Engineer: Which surface of the target, a betaproteobacterial adenylate kinase, does this 75-residue minibinder cover?

The target sequence is MRVLVTGAAGSGTSTLGEALAQRWGVRFLEADAYFWLPTQPPFSAKREPAERKALLVQALEGHGSSVVAGSVIAWGPEIEDTFDLVVFLYVSTEVRLQRLKQREETLFGQANPAFLEWASQYDAGPPEGRSLAKHNAWLAARQCPVVRLVGDHPVTELLSRLVGPLSHTSFGMG

The starting binder is DDDDNKLRIDFEIPKKKPFKAELTYDLDDGSFVFEVLEEPEDEDFDPFEFIEAVLDLLLGGTFSRFDRFYRRFRR

A model of the two together, with the target as the first chain:
Amino acid sequence: MRVLVTGAAGSGTSTLGEALAQRWGVRFLEADAYFWLPTQPPFSAKREPAERKALLVQALEGHGSSVVAGSVIAWGPEIEDTFDLVVFLYVSTEVRLQRLKQREETLFGQANPAFLEWASQYDAGPPEGRSLAKHNAWLAARQCPVVRLVGDHPVTELLSRLVGPLSHTSFGMG
Amino acid sequence: DDDDNKLRIDFEIPKKKPFKAELTYDLDDGSFVFEVLEEPEDEDFDPFEFIEAVLDLLLGGTFSRFDRFYRRFRR
């Protein structure tokens, strides 16, 4: 079983992906760990496309079930079509920017304005960039089931609030 | 405006057996609205088995129910 958790920067994909992997007792993999070379500062040099694909394929084959967090759009069908379920997180631009600003201030002492401006363009951005339009087109092309979680609440609140009411609901009777 | 206290869950199968449903859950009182937007013509596909398997996976933390659904889905 291979599950992708994906969405915009600041939507909580790594947080949810890691929480699900812990719950299921499976390996958690971060797509950005394969996309970028391990430089200082980080996120400075991209790994070659064939190499990042080969490394992620090898990681997935080395274990039973896995959760991958991040984006794999345009990595090629061997990766893009490998998932049995895709979970997509949508969070409003305002909340994503608040989360990104806080994370950048914690990690680097200040937030990079150019990065926040780039991140703000996701919902209205063109299909050529990392945008909602590009993610929607990619999701519509999946051969596996897709689940979208749409809302601004933190991952832990989503999971804790859903357990009671939905765990006893039968949709087959409605 | 209290719209941000809701969660919408979209259940989709984009290809082969096209399916779409929406669940809107009110985080304040636990009420929900559920609507099927698209169903496949294949009578062997049970959309409620899919929805329950995904919810069980996300809430219960086991693969067995979803794995049984997915083995049939891939056929």

Analyst: The binder's first strand pairs with the target's edge strand, Val146 to Val150. Its other strands and its helices cover a largely hydrophobic surface running from target Trp24 and Leu85 across Leu162 to Phe171. The structures, and the effect of each sequence change, come from computation rather than measurement.

Engineer: Take the starting binder as the working design. What does Asp28→Arg + Phe48→Tyr do?

Analyst: Predicted binding is about the same, so the working design stays. Loop position 28 makes no steady contact with either side chain, and Tyr48 rests against target Phe171 and Gly172 just as phenylalanine does.

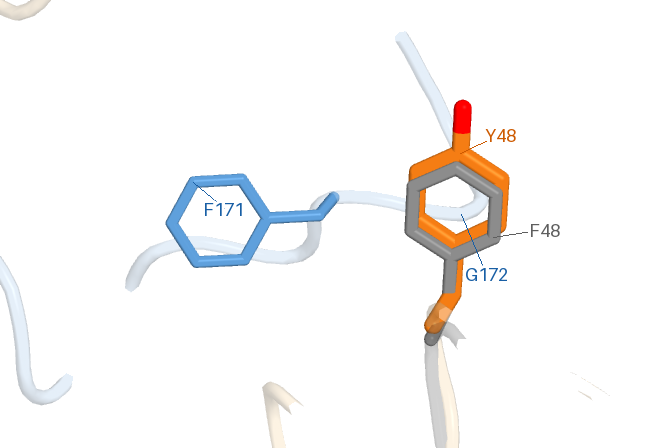
Phe48→Tyr beside target Phe171 and Gly172, with the old side chain gray, the new one orange and target residues blue. Throughout, dashed lines are the polar contacts of just the one model drawn; the text follows the consensus of the predictions, so the two can differ.

Engineer: And Asp4→Asn + Phe11→His + Phe66→Gln?

Analyst: This is a much poorer predicted binder, with no reliable placement on the target. Phe66, in the second helix, normally covers target Met1 and Leu85, which polar glutamine may do badly, but the three substitutions cannot be separated.

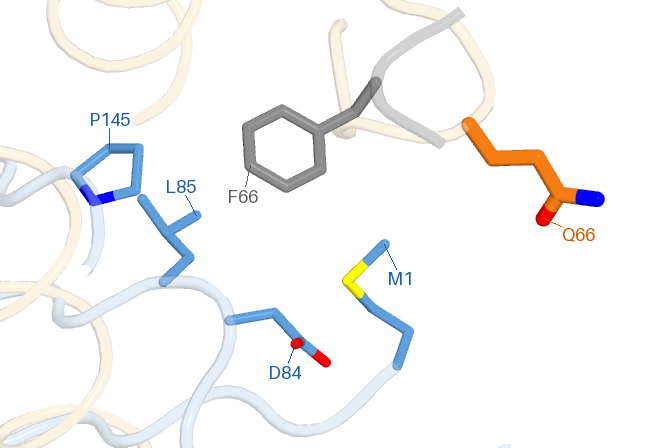
Phe66→Gln, overlaid on the earlier pose, with target Met1, Asp84 and Leu85.

Engineer: What about Ile13→Glu + Lys16→Asn + Phe34→Pro?

Analyst: The mutant is a poorer predicted binder. Glu13 and Pro34 still touch target Pro145 and Phe171, respectively, and Lys16 has little contact to lose. A charge against a nonpolar ring, or a proline disrupting the third strand, could be responsible.

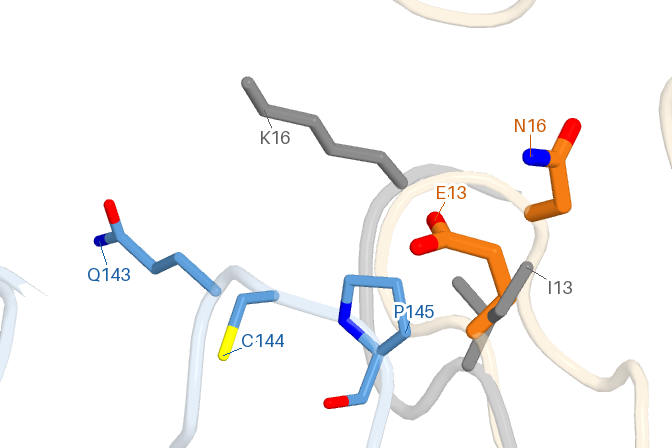
Ile13→Glu + Lys16→Asn near target Gln143 and Pro145.

Engineer: How does Tyr25→Leu + Leu57→Tyr fare?

Analyst: It is a far poorer predicted binder. Leu25, in the second strand, loses tyrosine's contacts with target Leu162 and Pro165. Tyr57, in the first helix, keeps target Trp24 and adds Val3 and Leu85, so touching more residues need not mean fitting better.

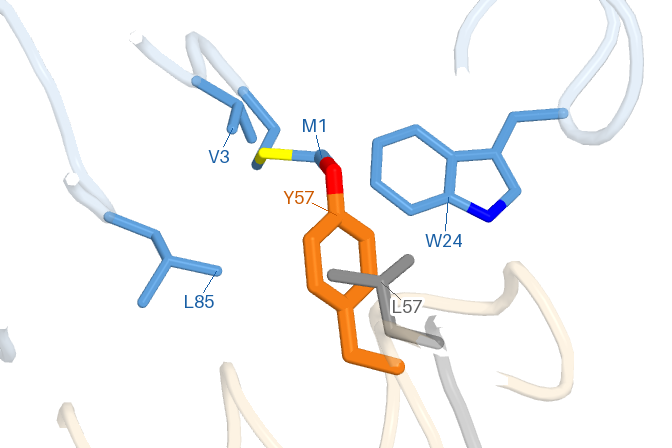
Leu57→Tyr with target Val3, Trp24 and Leu85.

Engineer: What happens with Ile13→Val + Tyr25→Ala?

Analyst: Predicted binding hardly moves, and neither is kept. Val13 still meets target Pro145, and Ala25 still reaches Leu162. The ring at 25 seems dispensable, which casts suspicion on Tyr57 in the previous mutant.

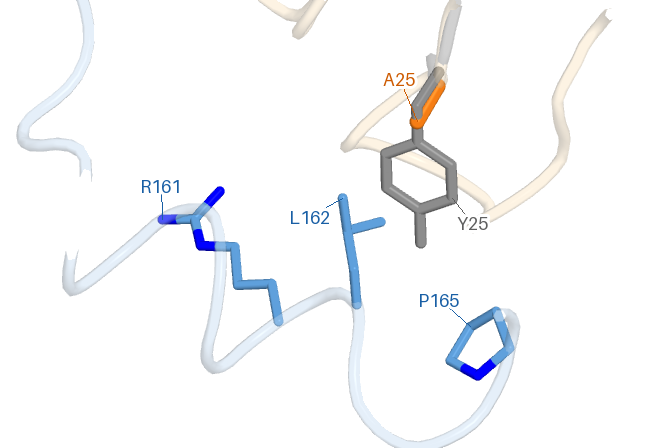
Tyr25→Ala with target Leu162 and Pro165.

Engineer: And Ile9→Gly + Lys15→Phe + Glu52→Tyr?

Analyst: A much poorer predicted binder results, with no dependable docked arrangement. Ile9 normally lies against target Leu149 and Leu162. Glycine removes that side chain and may loosen the pairing strand, though either other substitution could contribute.

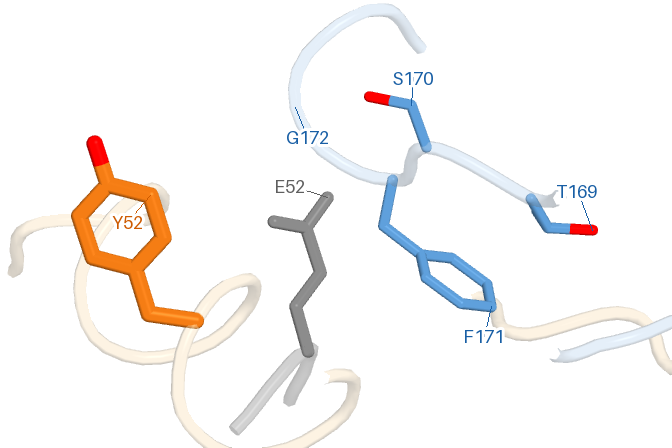
Glu52→Tyr, overlaid on the earlier pose, near target Ser170 and Phe171.

Engineer: What does Glu12→Ala + Pro14→Glu + Phe34→Asn give?

Analyst: It gives a poorer predicted binder. Ala12 keeps the backbone hydrogen bond to target Val146 but cannot form glutamate's salt bridge with Arg148. Glu14 retains only target Ala140 of proline's partners, and Asn34 trades packing on Phe171 for a hydrogen bond to the Gly172 backbone.

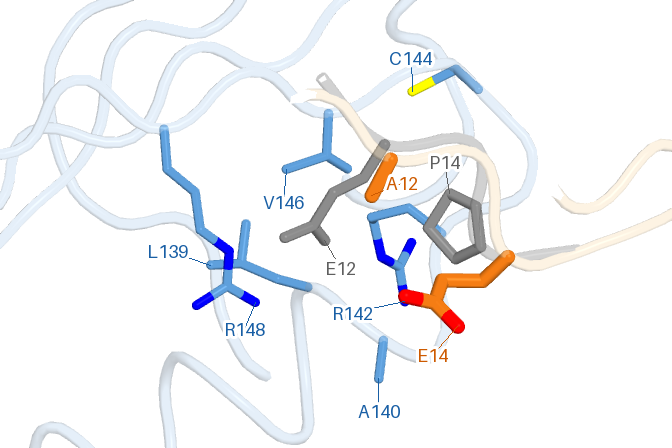
Glu12→Ala + Pro14→Glu with target Ala140, Val146 and Arg148.

Engineer: How about Asn5→Arg + Phe73→His?

Analyst: This too is a poorer predicted binder. Arg5 gives up a hydrogen bond to target His153 and brings positive charge near Arg161, where repulsion is plausible. His73 loses phenylalanine's contact with target Pro145.

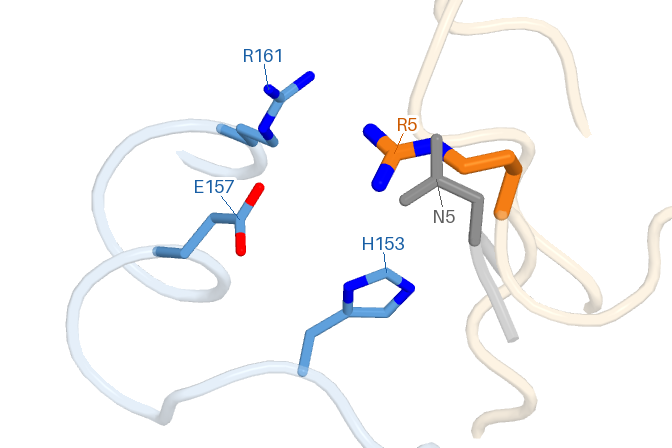
Asn5→Arg near target His153 and Arg161.

Engineer: And Ile51→Leu + Val54→Phe, both in the first helix?

Analyst: The pair makes a far poorer predicted binder. Leu51 still meets target Phe171 and Phe54 still meets Val147, but binder Glu12 loses its salt bridge to Arg148. The bulkier ring may disturb the neighboring strand pairing.

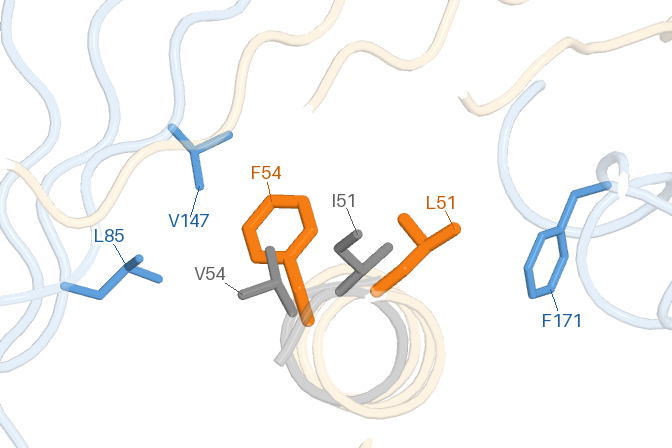
Ile51→Leu + Val54→Phe with target Val147 and Phe171.

Engineer: What comes of Glu52→Met + Phe63→Tyr?

Analyst: It is a comparable predicted binder, so the working design stands. Met52 loses the hydrogen bonds to target Ser170 and Phe171, while Tyr63 keeps its packing around Trp24 and adds a hydrogen bond to target Ser65. The changes may cancel, or both may matter little.

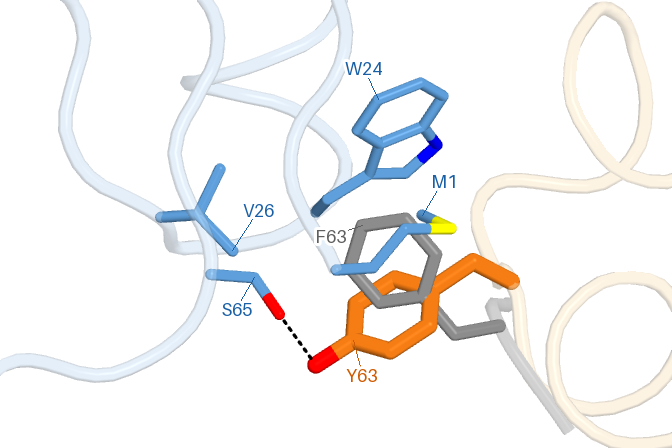
Phe63→Tyr with target Met1, Trp24, Val26 and Ser65.

Engineer: What about Leu27→Ile + Leu55→Asn + Tyr70→Phe?

Analyst: That is a much poorer predicted binder. Ile27 preserves leucine's contacts, but polar Asn55 no longer lies against target Phe171, and Phe70 lacks the hydroxyl that bonds to Asp84. Either loss could matter.

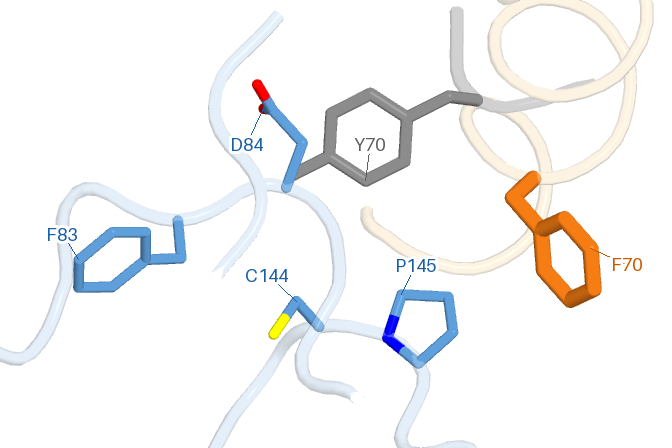
Tyr70→Phe with target Asp84 and Pro145.

Engineer: And Leu7→Thr + Arg8→Met + Phe48→Asn?

Analyst: The mutant is a far poorer predicted binder and docks differently, with none of these positions in steady contact. Leu7 normally nestles among target Leu149, Leu158 and Leu162, beside Arg8's backbone pairing with Val150. Smaller, more polar threonine may fail to anchor that end of the strand.

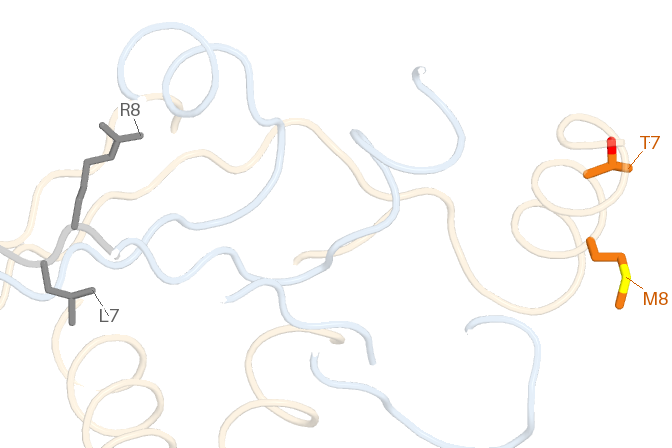
Leu7→Thr + Arg8→Met, with the old binder overlaid on the new pose and no target residue near enough to draw.

Engineer: How does Glu12→Asp + Leu23→Lys do?

Analyst: It comes out a much poorer predicted binder, and shifts on the target. Asp12 loses both the pairing with target Val146 and the salt bridge to Arg148, perhaps being too short. Binder Lys23 puts a charge where leucine meets the nonpolar target residues Leu166 and Phe171, and loses both.

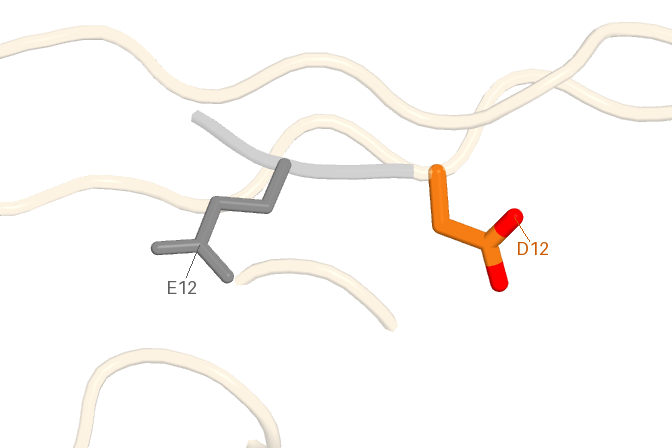
Glu12→Asp, with the old binder overlaid on the new pose and no target residue near enough to draw.

Engineer: And Tyr25→Asn + Phe34→Pro + Glu52→Asp?

Analyst: This is a far poorer predicted binder, and all three positions lose steady contact with the target's C-terminal region. Since Ala25 and Met52 are tolerated, a strand-breaking Pro34 is a reasonable suspect, though it is never changed alone.

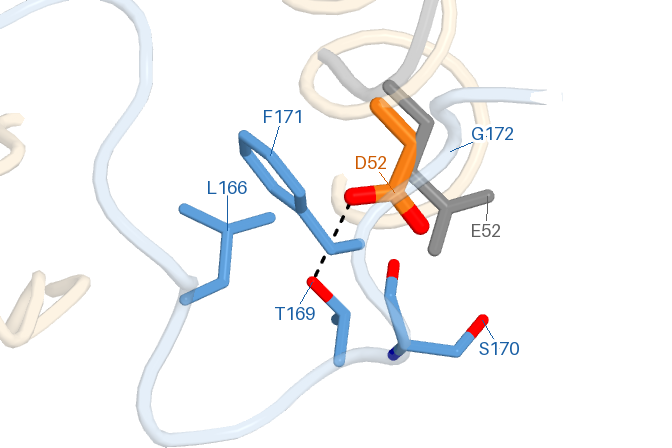
Glu52→Asp near target Ser170 and Phe171.

Engineer: What does Phe50→Val + Leu57→Asp do?

Analyst: It yields a much poorer predicted binder. Val50 no longer reaches target Pro145, and Asp57 keeps its backbone hydrogen bond to Trp24 but stops packing against it. A carboxylate probably suits this hydrophobic spot badly.

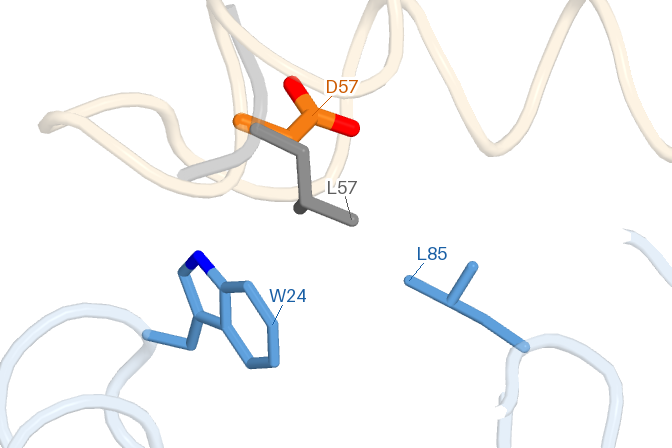
Leu57→Asp with target Trp24 and Leu85.

Engineer: What about Lys15→Gln + Phe48→Asp?

Analyst: This is a better predicted binder and becomes the working design. Loop residue Gln15 keeps target Ala141 and Gln143, adds Arg142, and hydrogen-bonds to the Ala140 backbone. Asp48 swaps packing on target Phe171 and Gly172 for hydrogen bonds to the backbone of Met173 and Gly174, while binder Glu52 loses its own. Polar groups meeting exposed backbone may explain the gain, but neither substitution is isolated.

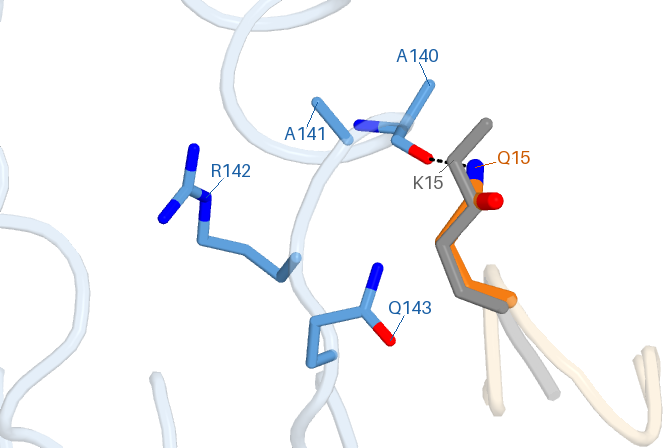
Lys15→Gln with target Ala140, Ala141, Arg142 and Gln143.

Engineer: On that design, how does Phe32→Tyr + Glu52→Gln + Leu59→Phe fare?

Analyst: It is an equivalent predicted binder, so these are not kept. Tyr32 retains target Thr169 and Phe171, and Gln52 gains a hydrogen bond to the Thr169 backbone. Phe59 loses target Val163 but stays on Leu159, Leu162 and Leu166, preserving the hydrophobic match.

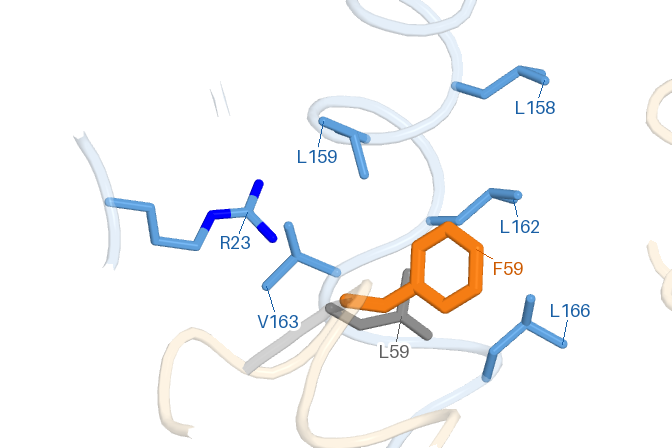
Leu59→Phe with target Leu159, Leu162, Val163 and Leu166.

Engineer: And Asp3→Leu + Phe63→Arg + Phe66→Tyr?

Analyst: The mutant is a better predicted binder, and all three are kept. Where aspartate makes no steady contact, binder Leu3 lies against target Tyr90, Val150 and Asp152. Arg63 loses target Val26 but keeps Met1 and Trp24 and hydrogen-bonds to Ser65. Tyr66 keeps target Met1 and Leu85, adding a hydrogen bond to the Asp84 backbone. Their individual shares are unknown.

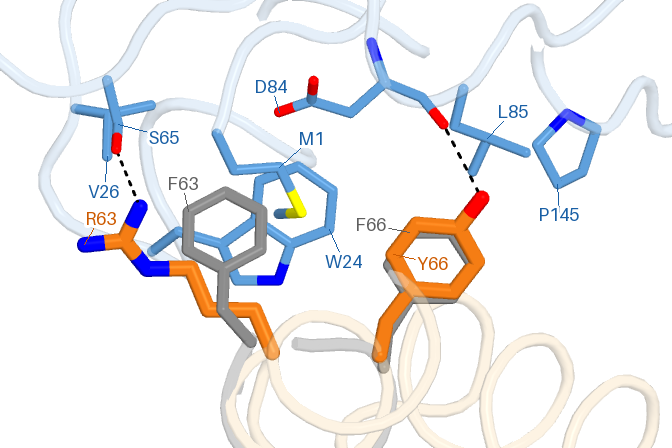
Phe63→Arg + Phe66→Tyr with target Met1, Trp24, Ser65, Asp84 and Leu85.

Engineer: Which design is best overall?

Analyst: That one, which carries Asp3→Leu + Lys15→Gln + Phe48→Asp + Phe63→Arg + Phe66→Tyr. It is a better predicted binder than the start, with a confidently modelled interface.

Its sequence is DDLDNKLRIDFEIPQKKPFKAELTYDLDDGSFVFEVLEEPEDEDFDPDEFIEAVLDLLLGGTRSRYDRFYRRFRR

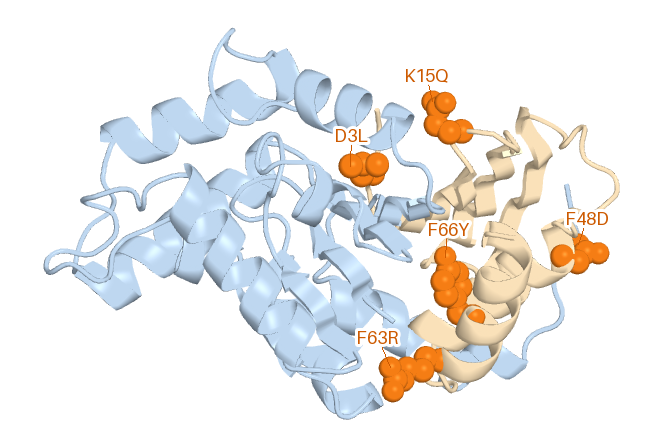
The final complex, with the target pale blue, the binder pale orange and the side chains that differ from the start as orange spheres.

Engineer: So what does this target want from a binder?

Analyst: Judging from grouped substitutions, the predictions favor an intact first strand paired with target Val146 to Val150, with hydrophobic Leu7 and Ile9 and with Glu12 reaching target Arg148. They favor nonpolar binder side chains against the hydrophobic surface: Val54 on Val147, Leu57 on Trp24, leucine or phenylalanine at 59 on Leu162, and Phe50, Tyr70 and Phe73 around Pro145.

At the edges, they favor the added packing of binder Leu3 and side chains able to hydrogen-bond, as in Gln15, Asp48, Arg63 and Tyr66. Binder positions 25 and 52 accept some variation. The predictions argue against glycine or proline within the strands, charges at binder positions 23 and 57, large rings at 54 and 57, and positive charge beside target Arg161.